How can a small protein grip a site where a strand bearing charged and polar side chains runs beside aromatic and aliphatic ones? A binder must replace the water around the polar groups it covers while also fitting the greasy surface. That is the problem posed by the Tol-pal system-associated acyl-CoA thioesterase of Gammaproteobacteria.

Target sequence: MSNSDFNSTLDWPVRIYYEDTDAAGVVFYANYLRFMERGRTEWLRALGYEQDALRQVEGMLFTARRINLDYLSPARFNDLLMVRTHLTHLGGASLTFTQDVRRDADGILCCRGVTNVACVDAISLRPRRLPTTLATGLKCC

Starting minibinder, 79 residues: GKDGARGAARIEEKKDGSVSVDMPVATAKEYAKLSIAQLKKRLSEAKSKEEANNLKAALIAASPDPKKLLAEFKNGIPQ

In silico complex, binder last:
């Protein structure tokens, strides 16, 4: 159940502005982290999970721990990127997302990220298990 | 650190020819605040192999040609 059996995906559009680029005119890698975070947030929202409600009702937060980044082709000012998000692993206290960032105009894969996200207690910030209802809901997607 | 949520960045040339960078998100965000010139300066001043490896990973992540830069690091070419 931890491989590509998860089939729920979301594409999230991001237009590149000059503020997103470095002196060489390409998107600086840190902005991919921001785009991917938006993608994960909206992926959860589309499934009915509001992170502020998870904090308030379940006492939990998600925190991204590690990321693996593959850089394949640069993105530049005025490119329209599509951040495609899907879940590739569901652990007892963690999620792993795979996110492909493609330029919409030509379909070129610019960046791929694999992000390990931990479920933590909102106060202590120590790892905790996913609430059962969330874990069950994520298995069905 | 040694645990999976922390620790040194890892740089890998994958079988498909792409260059992959694995690092803590906190480290990636910290180095994202620095320009390429600042990263290069910090690399020249690095005090440990771990710090140097993390800075190399950030430079590769920012490079338009990661394979070329990785090869340069392996051959000891100054940046």

Every structure and every effect on binding described here comes from computation, not measurement. At the start, the binder's second strand pairs with the target strand around I67 and L69, while its first and third helices meet target Y29. Each variant is made from and compared with the template, the best design so far. Mutations are always in the binder, and target residues are identified as such.

What comes of R10E and L34W, where first-strand R10 sits near the like charge of target R66 and loop residue L34 grazes target F28?

Prediction: The variant runs about level with the template in silico and is not kept. E10 finds no lasting partner, W34 remains peripheral, and binder G4 loses a backbone hydrogen bond to target R66. The apparent repulsion may matter little.

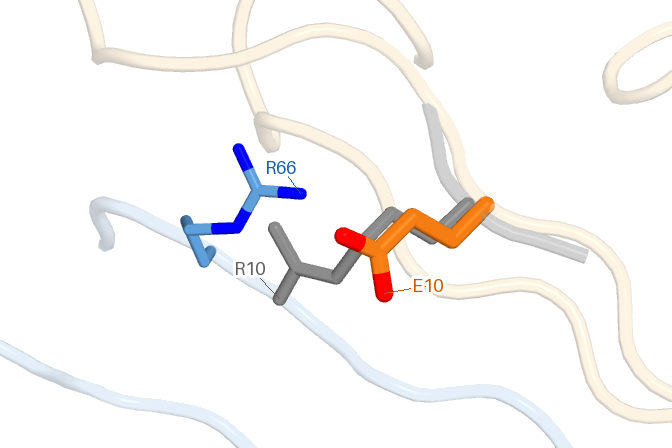
R10E beside target R66, with the old side chain gray, the new one orange and the target blue. The close-ups each come from a single predicted structure, whose polar contacts are dashed; the text goes by what most predictions agree on, which may be fewer bonds.

How do K14E and D22Q fare, given that first-strand K14 forms a salt bridge with target D70, and second-strand D22 with target R66?

Prediction: They underperform severely in silico. No reliable binding arrangement emerges. Losing both charge pairs, and placing an acid near target D70, is a plausible cause, though the mutations cannot be separated.

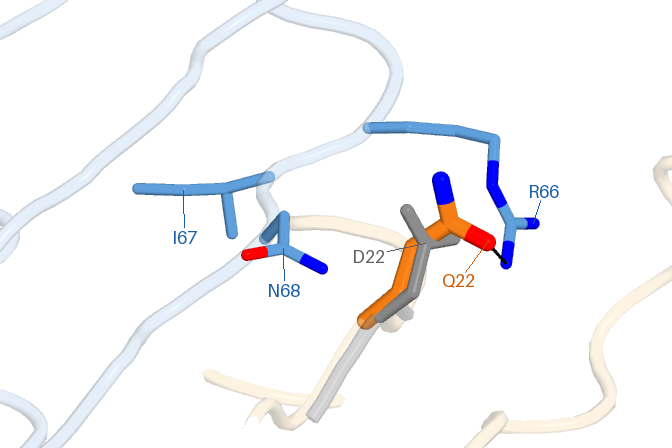
D22Q with target R66, I67 and N68.

What about A28M and K29R in the first helix, where A28 makes a backbone hydrogen bond to target Y29 and K29 brushes target L33?

Prediction: This variant outperforms in silico and becomes the template. M28 nestles against target Y29, L33, I67 and L69, R29 forms a salt bridge with target E37, and binder V19 extends the backbone pairing to target Y71. Flexible methionine probably suits the hydrophobic patch and arginine the neighboring acid, but neither is tested alone.

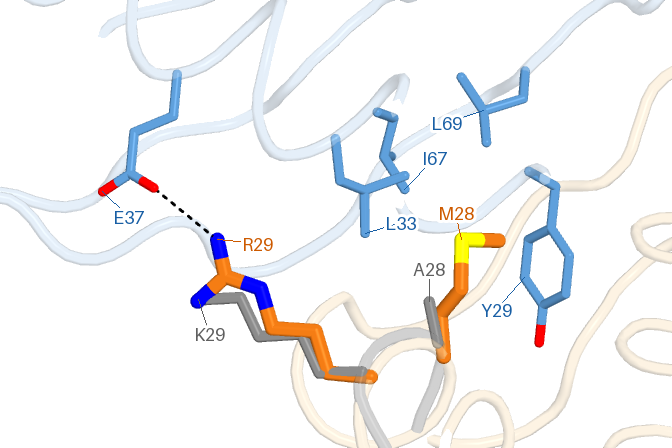
A28M and K29R with target Y29, L33, E37, I67 and L69.

Loop residue A8 bonds through its backbone to target R66, and third-helix A58 lightly touches target Y29. What follows from A8I and A58K?

Prediction: The pair underperforms by a wide margin in silico. I8 keeps the bond and K58 skims target A30, but binder V25, M28 and A61 each lose some packing. The added bulk may unsettle the fit.

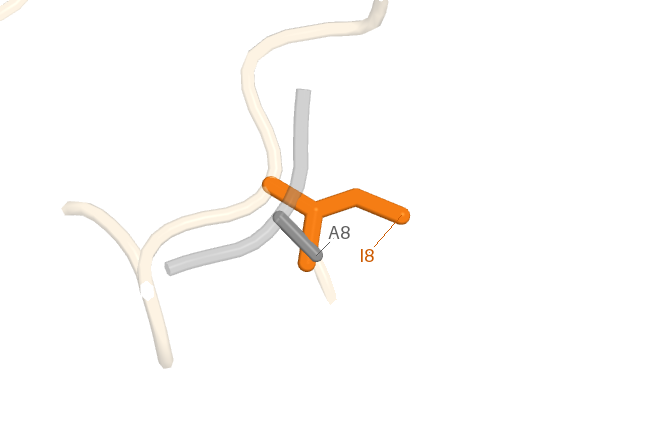
A close-up of A8I.

What if M28V shortens the methionine on the hydrophobic patch, while Y31R replaces a first-helix tyrosine at the fringe of target Y29?

Prediction: In silico, the result greatly underperforms. V28 contacts target Y29, A30 and L33 but no longer I67 or L69, and R31 stays marginal. Valine seems too short to reach the target strand, although the arginine may contribute.

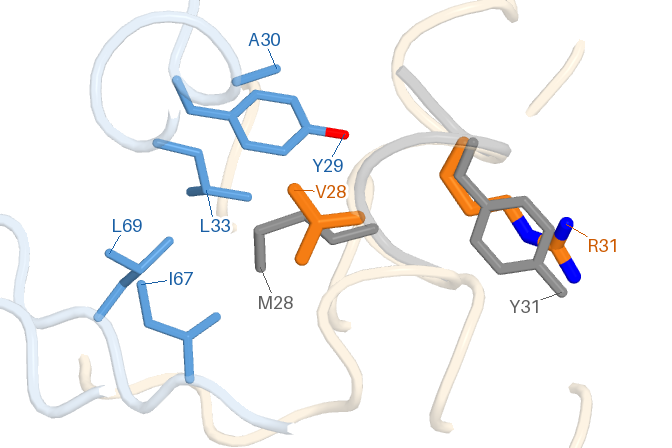
M28V and Y31R with target Y29, A30, L33, I67 and L69.

K14 pairs with target D70, and first-helix V25 rests against target A64 through I67. How do K14P and V25G compare?

Prediction: They underperform heavily in silico. G25 retains the backbone hydrogen bond to target R65 but has no side chain to pack, and P14 loses the salt bridge. Either loss could matter, as could the tendency of proline and glycine to destabilize strands and helices.

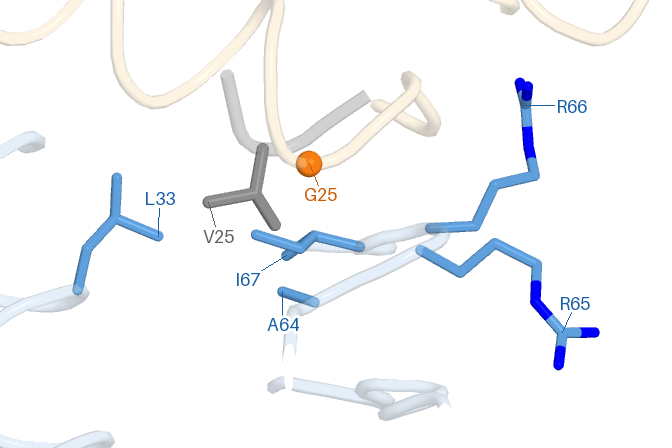
V25G with target L33 and A64 through I67.

What happens with D22S and A61T, when D22 pairs with target R66 and third-helix A61 lies against target Y29 and Y71?

Prediction: This combination sharply underperforms the template in silico. S22 hydrogen-bonds to target R66 in place of the salt bridge, and T61 loses target Y71. A neutral hydroxyl may be a poor substitute for the charge, and threonine may be too polar for its aromatic surroundings.

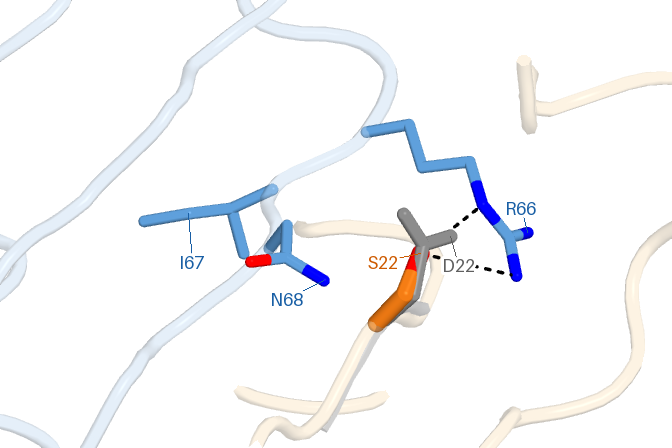
D22S with target R66, I67 and N68.

In the second strand, S18 leans on target L72 and V21 pairs its backbone with target L69. What do S18V and V21M do?

Prediction: The variant underperforms in silico. V18 adds contact with target D70 and M21 with target Y71, but binder D22, M28 and A61 give up some packing. The new contacts may come at the expense of more useful ones.

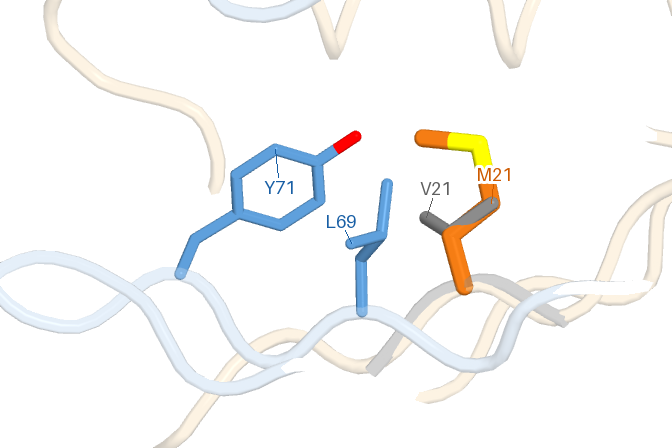
V21M with target L69 and Y71.

And S18A with A61L, changing the serine beside target L72 and the alanine against target Y29 and Y71?

Prediction: Together they outperform in silico, and both enter the template. A18 still meets target L72, while L61 keeps target Y29 and trades Y71 for L69. Binder A32 also settles onto target Y29. Leucine plausibly helps M28 cover the hydrophobic patch, though S18A may share the credit.

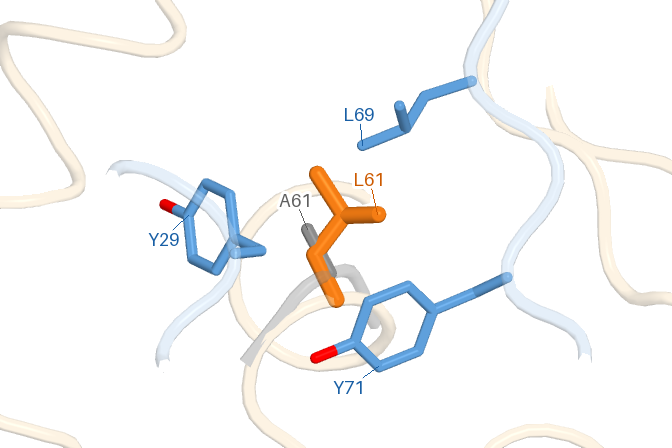
A61L with target Y29, L69 and Y71.

D22 engages target R66 and N68, and its neighbor M23 pairs backbones with target I67. Where do D22S and M23D lead?

Prediction: To a design that drastically underperforms in silico, with no dependable placement on the target. Adjacent strand side chains point in opposite directions, so the shifted acid probably cannot restore the salt bridge and may disturb the binder's fold.

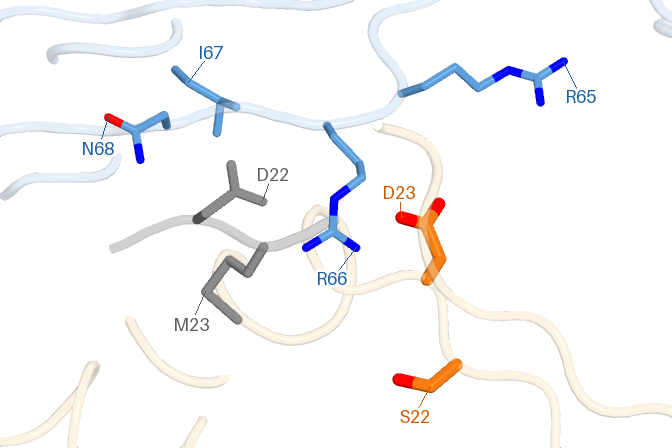
D22S and M23D laid onto the template's pose, with target R65 through N68.

What is the effect of M28A and L61A, at positions that both contact target Y29 and L69?

Prediction: Returning to alanine underperforms by a large margin in silico. A28 only grazes target L33, A61 touches target Y29 and Y71, and binder A32 loses its packing. The patch is probably left underfilled.

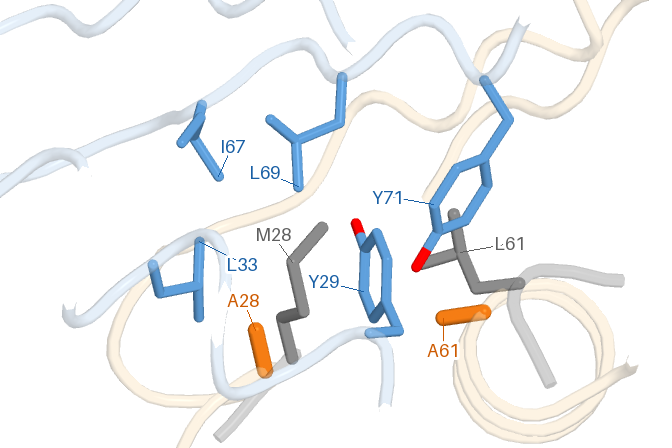
M28A and L61A with target Y29, L33, I67, L69 and Y71.

Helical residues Y31 and A58 both hover at the edge of target Y29. How do Y31F and A58L turn out?

Prediction: They underperform in silico. L58 now presses on target Y29 and F31 remains peripheral, while binder A32 loses target F28 and Y29. Leucine may be competing for space already in use.

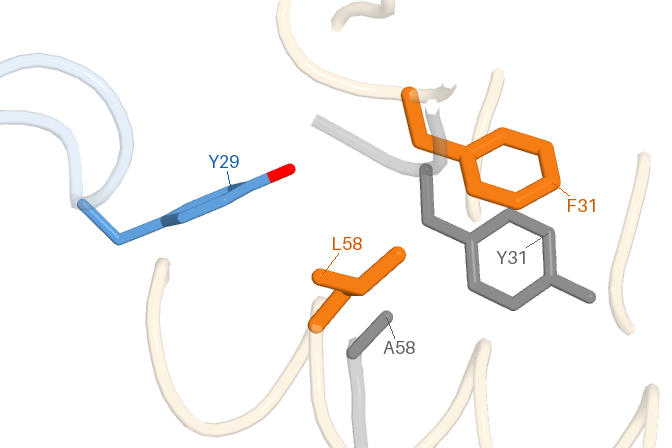
A58L and Y31F with target Y29.

What of I11Y and D16N, where first-strand I11 has no persistent target contact and loop residue D16 just reaches target L72?

Prediction: The variant outperforms in silico and takes over as template. Neither residue gains a contact, and binder P24 stops packing against target R66. The contacts do not explain this result.

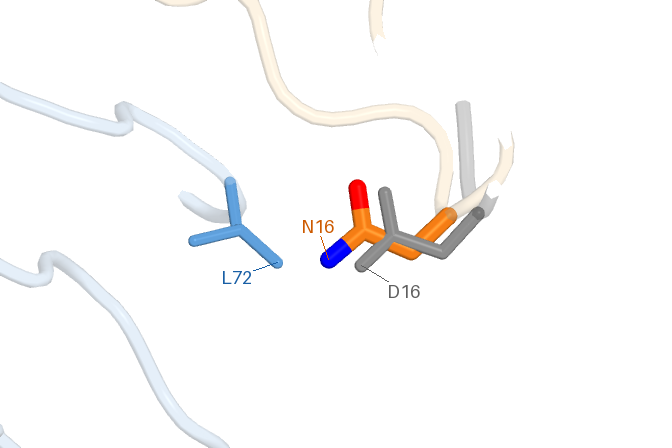
D16N with target L72.

Loop residue A9 skims target R66, and A18 sits against target D70 and L72. What do A9L and A18E bring?

Prediction: In silico, they underperform. L9 has no stable partner, E18 retains only target L72, and binder R6 and A8 lose backbone hydrogen bonds to target R66. Repulsion from target D70 and a displaced loop are both possible causes.

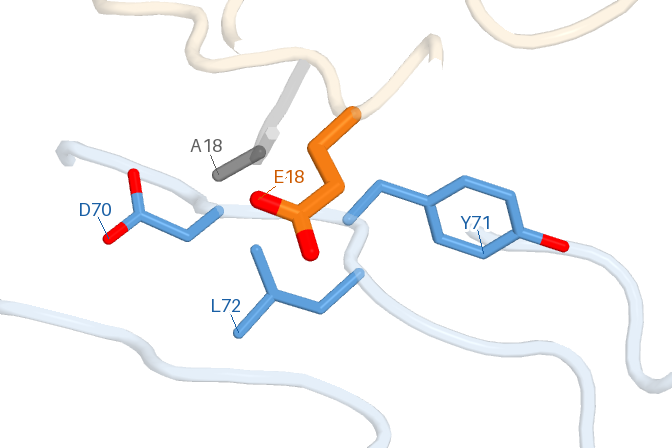
A18E with target D70, Y71 and L72.

How does the design respond to R10V and S20D, with R10 near target R66 and second-strand S20 hydrogen-bonded to target N68 and D70?

Prediction: It underperforms steeply in silico. V10 makes no lasting contact, D20 bonds only to target N68, and binder K14 and A18 lose packing against target D70. Since the earlier variant replacing R10 changed little, an acid facing target D70 is the likelier cause.

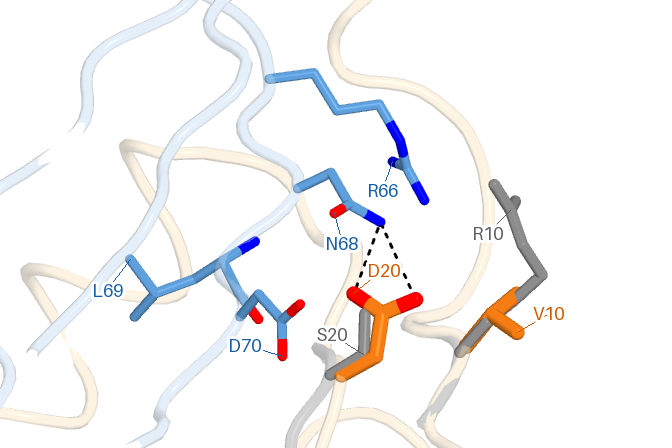
S20D and R10V with target R66, N68, L69 and D70.

V21 pairs with target L69, and fourth-helix P66 rests on target Y71. What results from V21L and P66S?

Prediction: This pair underperforms in silico. L21 keeps the pairing and reaches target Y29, but S66 lets go of target Y71, and binder S20 loses its bond to target N68. As with methionine, extra bulk at position 21 may shift the strand, though losing proline could also matter.

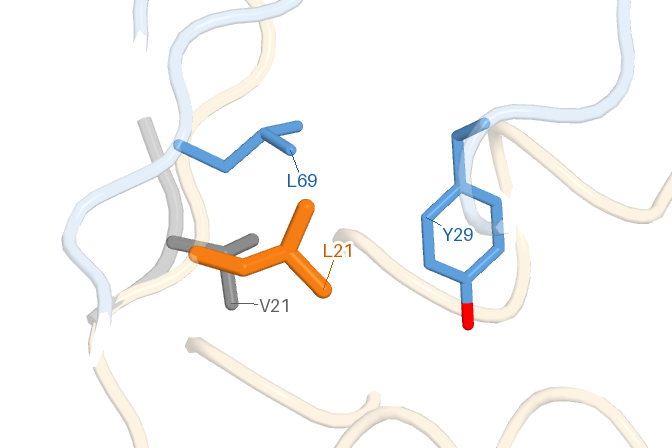
V21L with target Y29 and L69.

What about G4Y and V19A, where loop residue G4 brushes target R65 and R66, and second-strand V19 pairs with target Y71?

Prediction: The variant underperforms the template in silico. Y4 only grazes target R66 and N116, and A19 preserves the pairing. The contacts offer little explanation, although alanine generally favors strands less than valine does.

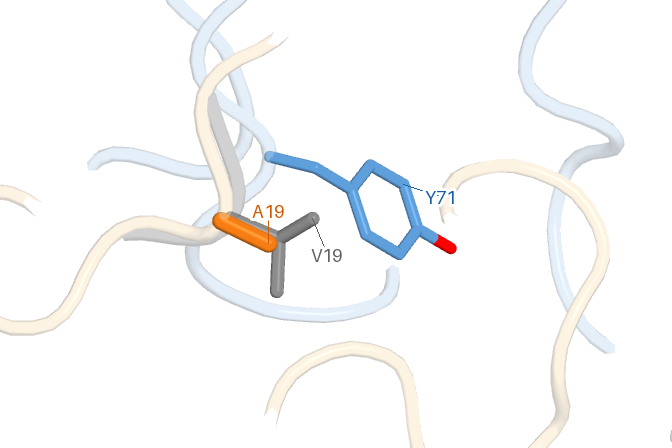
V19A with target Y71.

The best design overall carries I11Y, D16N, S18A, A28M, K29R and A61L. It far outperforms the starting design in silico, and its interface is predicted with confidence.

Final sequence: GKDGARGAARYEEKKNGAVSVDMPVATMREYAKLSIAQLKKRLSEAKSKEEANNLKAALILASPDPKKLLAEFKNGIPQ

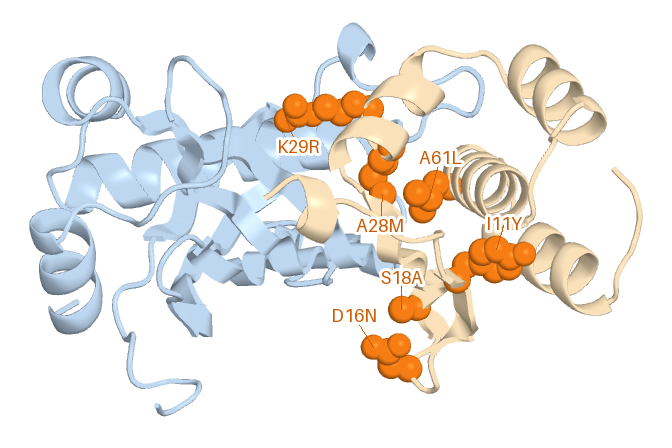
The final complex, with the target pale blue, the binder pale orange and side chains that differ from the start as orange spheres.

What, then, does this target want from a binder? The predictions favor backbone pairing from binder V19, V21, M23 and V25 to target Y71, L69, I67 and R65, respectively. Around it they favor complementary polar groups: an acid at binder position 22 for target R66, a base at 14 for target D70, and a small neutral hydroxyl at 20 for target N68 and D70.

On the hydrophobic surface, they favor valine at binder position 25, a long nonpolar side chain such as methionine at 28, and leucine at 61, with arginine at 29 reaching target E37 nearby.

They disfavor acids at binder positions 14, 18 and 20 near target D70, loss of the charge at 22, shorter side chains at 25 and 28, and extra bulk at 21 and 58. Because the mutations come in pairs, each preference remains an inference.